Biochemist: The target is a bacterial DUF6968 domain-containing protein.

Target sequence: MDLGKIVAQRQLEGVAPDGSRFDVVIRFGAPRPDPLSGNGDWECPHQIVGLGDDSVGAAFGVDSLQALLLSVYAVRIKLAESDITVNWLGMPELGLTVAPLVS

Starting minibinder: MKKEFSIPYDEKDSVYVTLEKIGKDYFTAKIYIGKDKKDLKDYAYKLEVYRKDDGLFLRYILGEDVKPISKENLDKIIDEFIEFVKANN

The two are predicted to dock like this:
């Protein structure tokens, strides 16, 4: 799956269990119509670089905004599954708390 | 693997949540809103998390009887779902 044009990213600091530090980058591709959807759904690709699994995933929503917000949640899931602690600007709060399903 | 819980919706209704591992790489959260879970025929919301070709995918599906859900309740359900996926993967 192709990430496409990067429209947003955030650099994080990863901390391995042994205490070593390294760059982790979360990336979002431009939301786009899902070509396989019969209902006009959208997809928003995402990628996390630096955690040993740089695969491109996606979230699917009814429009481009919902797909984008759900893609942030997909990244939260992928980060939570990792054994790597990640920080943003020296803080454990990553600023990825969005409400993609409200309204 | 299956986890069920409920949280208040209003004075009459509750939000009923079923988290389930369907397969090795496939998880769902089904969200029902109503008075009694036994009387609810379909979910209001469904989340699917799955892996395909190593990529992680998330899909959101509206059910037949959608009702508005507060940001607070949704955040709690999402956090529980994330922890459930982490604990069972």
């Amino acid at each position: 799956m192709d990430l496409g044009k990067i429209v947003a990213q955030r650099q994080l600091e990863g901390v391995a269990p042994d205490g070593s530090r390294f760059d982790v980058v979360i990336r979002f591709g431009a939301p786009r119509p899902d070509p396989l959807s019969g209902n006009g759904d959208w997809e928003c690709p995402h990628q996390i670089v630096g955690l040993g699994d740089d695969s491109v995933g996606a979230a699917f929503g009814v429009d481009s905004l919902q797909a984008l917000l759900l893609s942030v949640y997909a990244v939260r899931i992928k980060l939570a599954e990792s054994d790597i602690t990640v920080n943003w600007l020296g803080m454990p709060e990553l600023g990825l708390t969005v409400a993609p399903l409200v309204s | 693997m299956k986890k069920e819980f409920s949280i208040p919706y209003d004075e009459k209704d509750s939000v009923y949540v079923t988290l389930e591992k369907i397969g090795k790489d496939y998880f769902t959260a089904k969200i029902y809103i109503g008075k009694d879970k036994k009387d609810l025929k379909d979910y209001a919301y469904k989340l699917e998390v799955y892996r395909k070709d190593d990529g992680l995918f998330l899909r959101y599906i509206l059910g037949e009887d959608v009702k508005p859900i507060s940001k607070e309740n949704l955040d709690k359900i999402i956090d529980e779902f994330i922890e459930f996926v982490k604990a069972n993967n």

Structural biologist: Every structure and binding outcome here is a prediction from a modeled interface, not a measurement.

Biochemist: Might the binder's Y60M variant be expected to bind more poorly?

Structural biologist: No, it should bind better, and it becomes the working design. On binder strand 5, tyrosine rests against target Q66, L70 and L101, and methionine keeps the two leucines. A flexible, nonpolar chain may suit them better. Binder R51 and R59 also gain salt bridges to target D53 and D41, respectively.

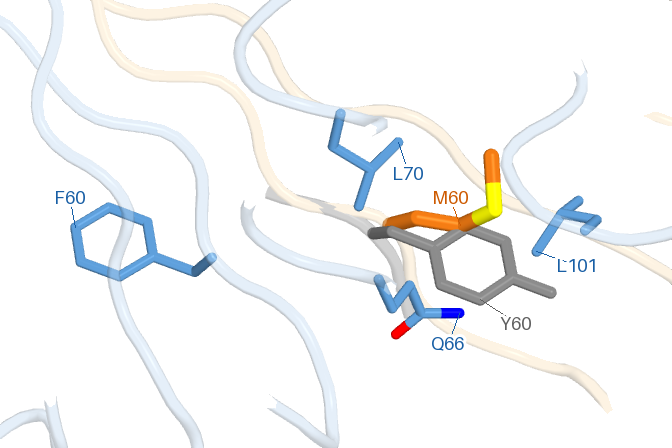
Y60M beside target F60, Q66, L70 and L101, with the old side chain gray, the new one orange and target residues blue. Only one of the repeated predictions is pictured each time, with dashes for its possible hydrogen bonds; a bond that most other predictions lack is treated as absent in the text.

Biochemist: F57L: good idea or bad idea for binding?

Structural biologist: Bad idea; predicted binding drops sharply. This strand 5 ring lies across target M1, G57, A58 and F60. With leucine the binder cannot be placed reliably, perhaps because that surface needs a broad, flat partner.

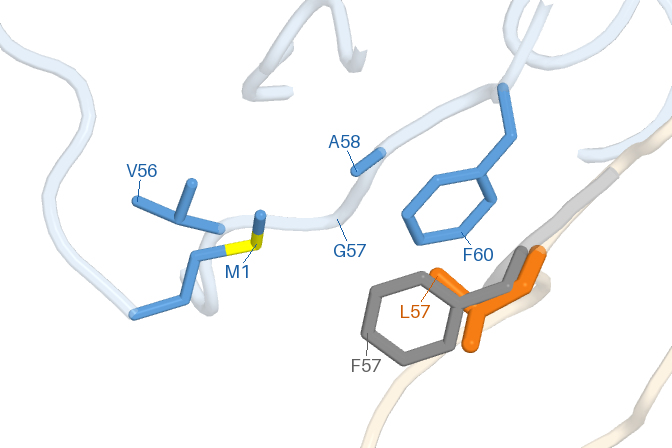
F57L beside target M1, G57, A58 and F60.

Biochemist: Does M60I improve the fit with the target?

Structural biologist: No, modeled binding worsens. Methionine reaches target L70 and L101, while isoleucine leaves the binding arrangement uncertain. Its branch next to the backbone may be harder to accommodate.

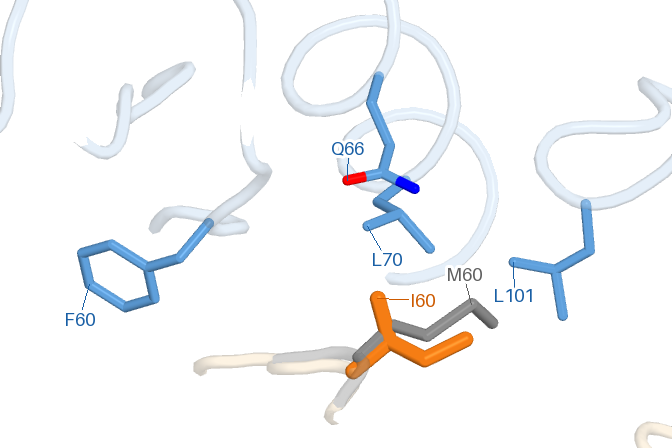
M60I beside target F60, Q66, L70 and L101.

Biochemist: Might F57Q weaken binding?

Structural biologist: Yes, much poorer binding is expected. A polar amide replaces the ring covering target M1, G57, A58 and F60, and no dependable complex emerges. As with leucine, I suspect the missing aromatic face.

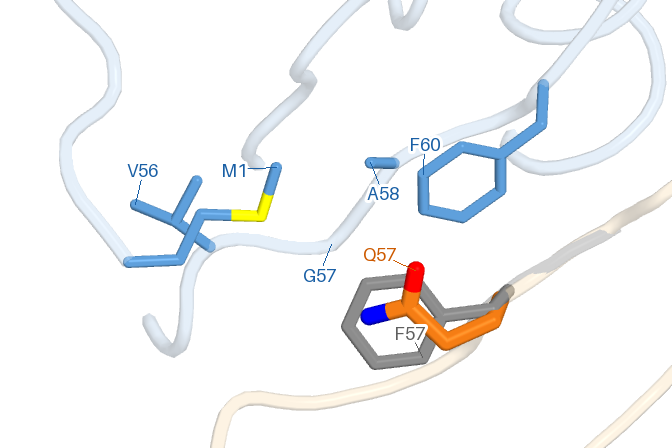
F57Q near target M1, G57, A58 and F60.

Biochemist: Is K71Y a good idea or a bad one?

Structural biologist: A good one; predicted affinity rises, and the swap joins the working design. On binder helix 1, lysine touches target A99, whereas tyrosine settles against target L69 and V98, plausibly burying more nonpolar surface. Binder M60 also gains a backbone hydrogen bond with target F60, binder L62 meets target V62, and binder D75 presses against target Y73. Binder K86 loses its bond to the target's A80 backbone.

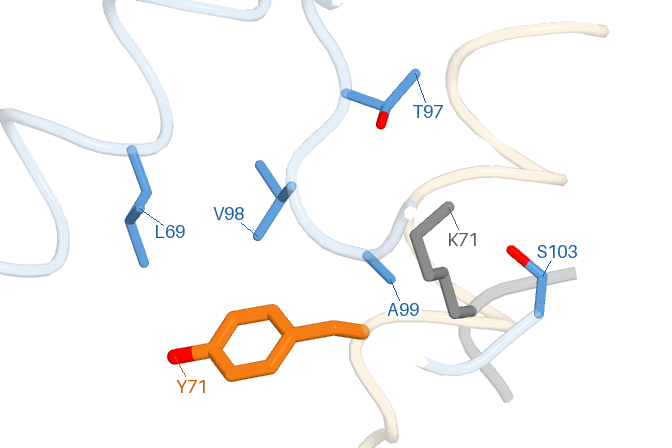
K71Y beside target L69, V98 and A99.

Biochemist: Does D54G improve complementarity?

Structural biologist: No, computed binding is about the same, so aspartate stays. This loop residue makes a backbone hydrogen bond to target S55, while glycine only grazes target D53, S55 and K78. The bond seems dispensable.

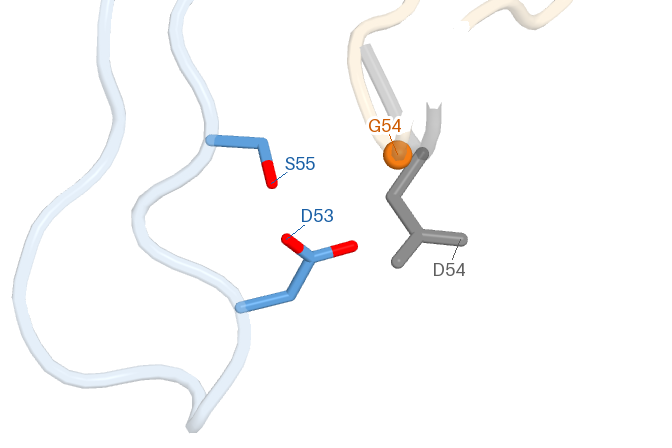
D54G beside target D53 and S55.

Biochemist: Would you expect N89D to bind more poorly?

Structural biologist: No, binding should be similar, and the swap is left out. The binder's terminal asparagine only brushes target E81 in the working design, and aspartate finds no lasting contact, so little appears to be at stake.

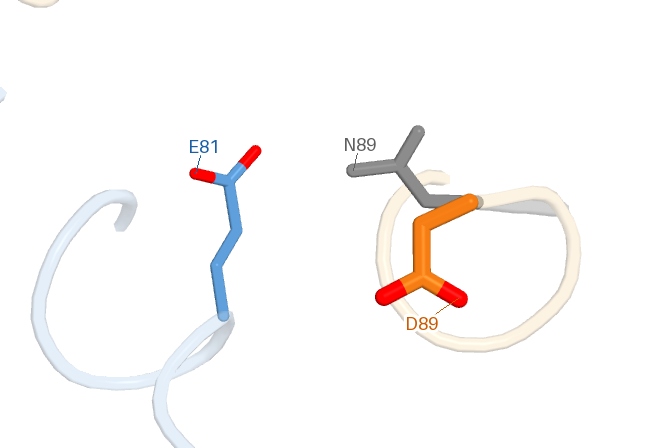
N89D beside target E81.

Biochemist: What about L58F, good or bad?

Structural biologist: Bad; predicted binding falls. This strand 5 leucine pairs its backbone with target A58 and F60 and tucks against the target helix at L70, Y73 and A74. Phenylalanine keeps all that and adds target A59 and I77. However, binder M60 loses its backbone bond, and binder L62 and D75 lose their packing against target V62 and Y73. The larger ring may push its neighbors out of position.

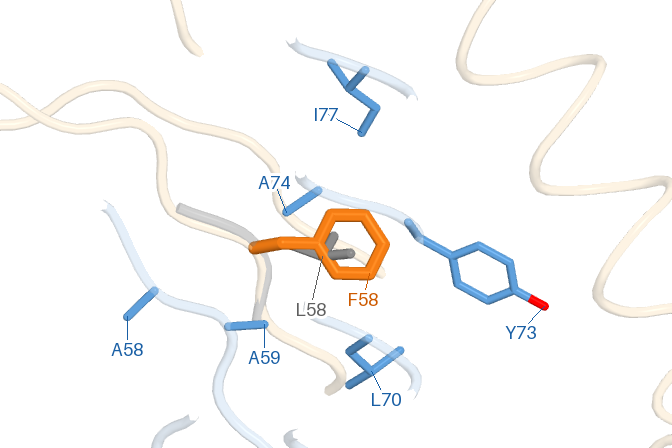
L58F among target A58, A59, L70, Y73, A74 and I77.

Biochemist: Does D75L make a better match to the target?

Structural biologist: No, modeled binding is far worse. From the binder helix, aspartate forms a salt bridge with target R76 and hydrogen bonds with target Y73 and the V98 and A99 backbone. Leucine's side chain can make none of these and simply leans on target T97. Binder L74 picks up target P100, but binder Y71 and L62 lose packing contacts, suggesting that the polar network organizes this region.

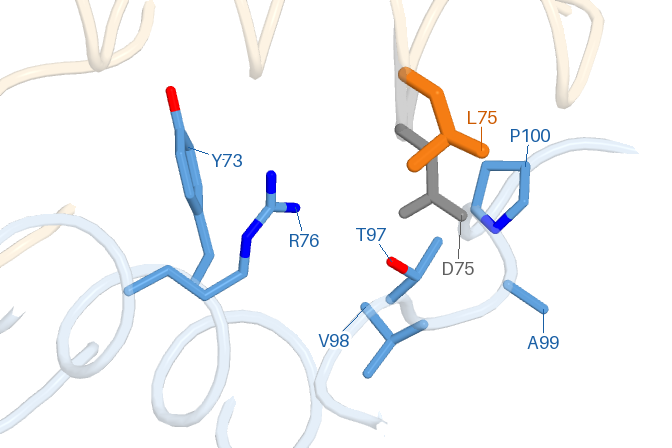
D75L among target Y73, R76 and T97 through P100.

Biochemist: Might I82L bind less well?

Structural biologist: Yes, poorer binding is expected. Isoleucine on the binder helix sits against target R76 and I77. Leucine keeps both and adds target A80, so the contacts don't explain the decline.

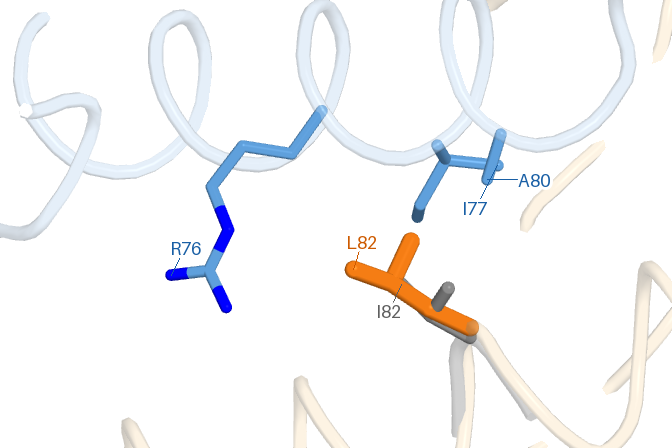
I82L beside target R76, I77 and A80.

Biochemist: Is D75S good or bad for binding?

Structural biologist: Bad; computed affinity drops. Serine is polar but short and uncharged, and it trades aspartate's network for a glancing contact with target T97. Binder Y71 also leaves target L69, and binder L74 leaves target Y73. Polarity alone apparently isn't enough.

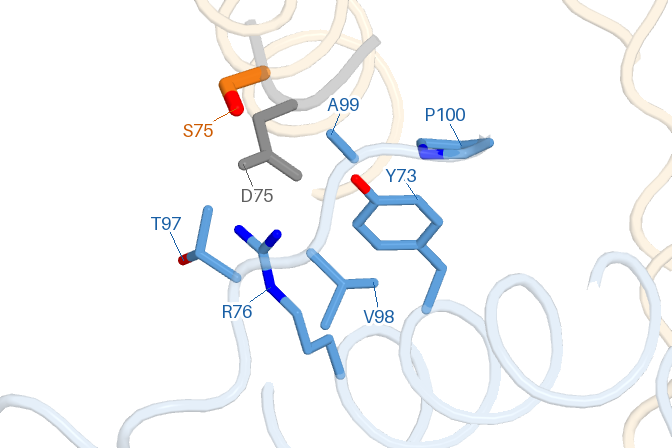
D75S among target Y73, R76 and T97 through P100.

Biochemist: Does R59I improve the interface?

Structural biologist: No, predicted binding worsens. Both side chains lie against target F60 from strand 5, but isoleucine loses arginine's salt bridge to target D41. The missing charge or the branched shape could be responsible.

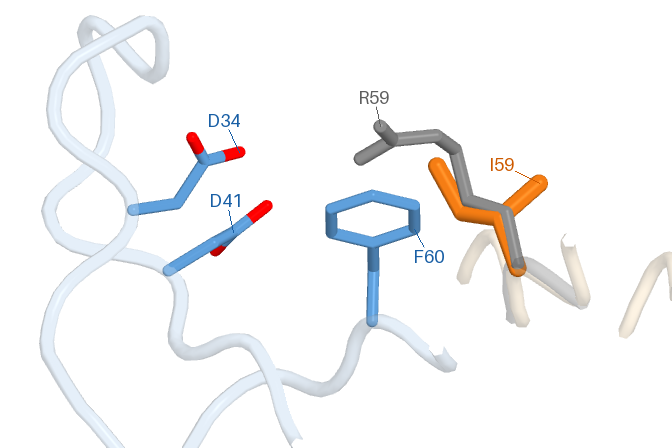
R59I beside target D34, D41 and F60.

Biochemist: Should we expect poorer binding from L58R?

Structural biologist: Yes, far poorer binding is expected, with no trustworthy placement of the binder. Leucine occupies a nonpolar patch formed by target L70, Y73 and A74, where burying a long, charged side chain is probably costly.

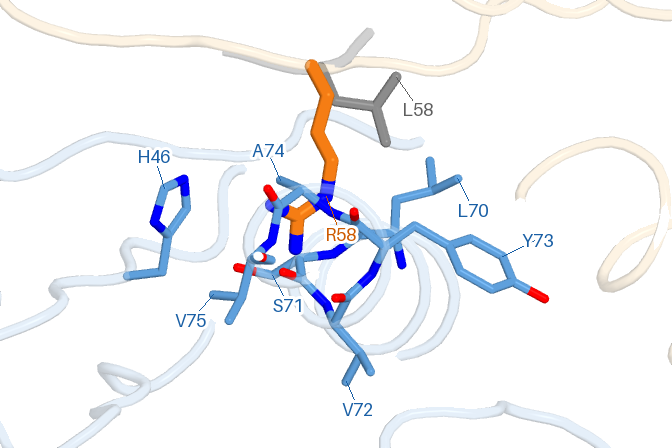
L58R laid onto the earlier design's pose, near target H46, L70, Y73 and A74.

Biochemist: And L56I, good idea or bad?

Structural biologist: Bad idea; modeled binding weakens. This strand 5 position keeps its backbone bonds to target H46 and A58 and its contact with target K78, but loses target A74. The bridge from binder R51 to target D53 also goes. Moving the branch toward the backbone seems to spoil the fit.

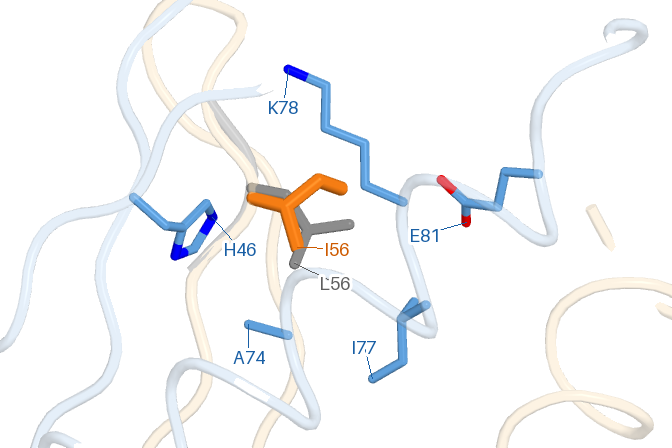
L56I beside target H46, A74, I77 and K78.

Biochemist: Does R59K improve complementarity?

Structural biologist: No, predicted binding is essentially unchanged, and arginine stays. Lysine keeps the contact with target F60 but lacks the bridge to target D41. Alongside the isoleucine round, that suggests a long, positive side chain matters more than this particular bridge.

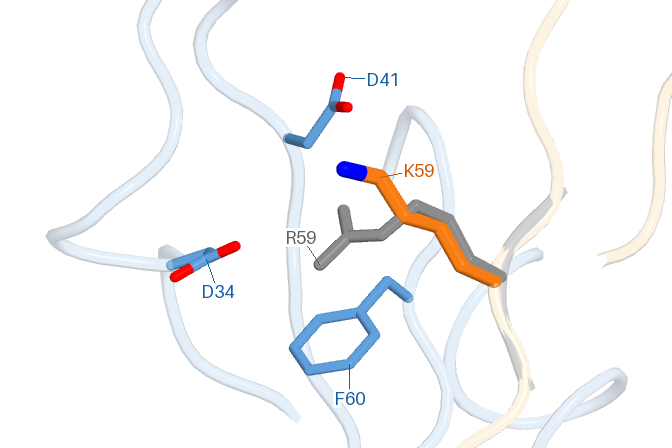
R59K near target D34, D41 and F60.

Biochemist: Might V85R bind more poorly?

Structural biologist: No, it should bind better, and it enters the working design. Valine on the binder helix hardly reaches target E81, while arginine forms a salt bridge with it, the likely source of the gain. Binder I78 also meets target I77, though binder D75 lets go of target A99. The backbone bond to target S55 passes from binder D54 to binder D53, and binder D54 now sits near the target's like-charged D53.

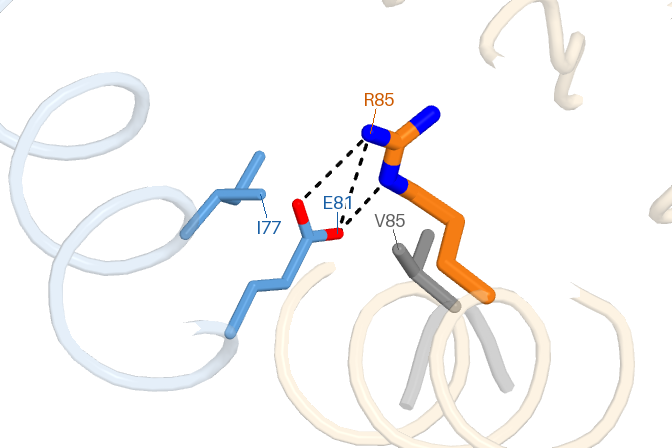
V85R beside target I77 and E81.

Biochemist: R85K: good or bad for binding?

Structural biologist: Neither, really. Predicted binding holds steady, so arginine remains. Lysine also bridges to target E81, and although some contacts shift elsewhere, either positive residue seems to serve.

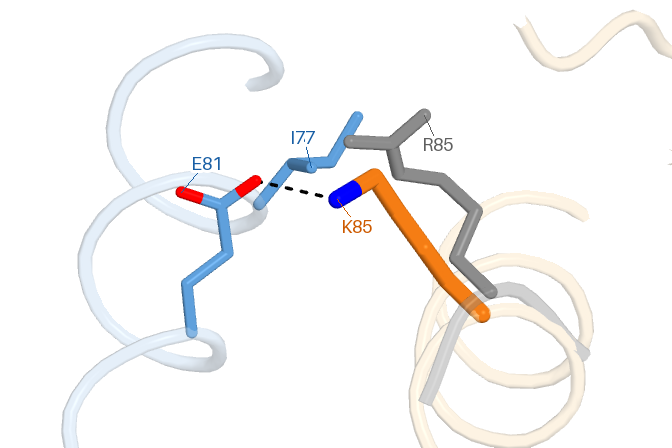
R85K near target I77 and E81.

Biochemist: Which design comes out best overall?

Structural biologist: The one carrying Y60M, K71Y and V85R. It is predicted to bind far better than the start, with a confidently modeled interface.

Its sequence: MKKEFSIPYDEKDSVYVTLEKIGKDYFTAKIYIGKDKKDLKDYAYKLEVYRKDDGLFLRMILGEDVKPISYENLDKIIDEFIEFRKANN

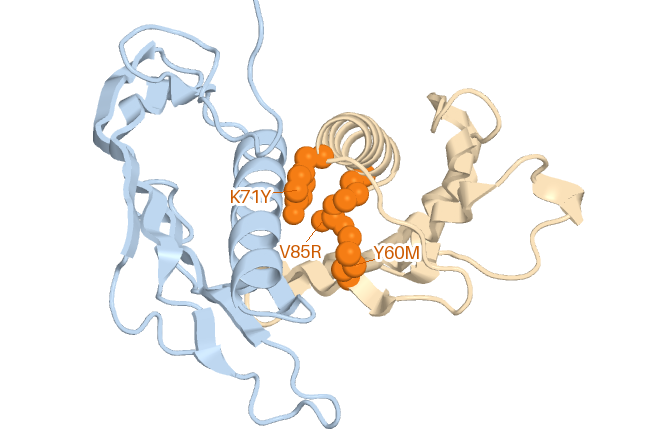
The final complex, with the target pale blue, the binder pale orange and side chains that differ from the start as orange spheres.

Biochemist: So what does this target want from a binder?

Structural biologist: The predictions favor a strand that pairs with the target backbone at A58 and F60. On that binder strand, they prefer leucines at 56 and 58 against the target helix, an aromatic ring at 57, a long positive residue at 59 and flexible methionine at 60.

On the binder helix, they favor tyrosine at 71 against target L69 and V98, aspartate at 75 for target Y73 and R76, isoleucine at 82 against target I77, and arginine or lysine at 85 opposite target E81. Binder positions 54 and 89 tolerate the swaps tried.

The largest predicted losses come from removing the ring at binder position 57, putting arginine at 58 or making 75 nonpolar. Extra bulk at 58, isoleucine at 56, 59 or 60, and leucine at 82 are also disfavored. Matching shape and charge appears to matter more than simply adding contacts.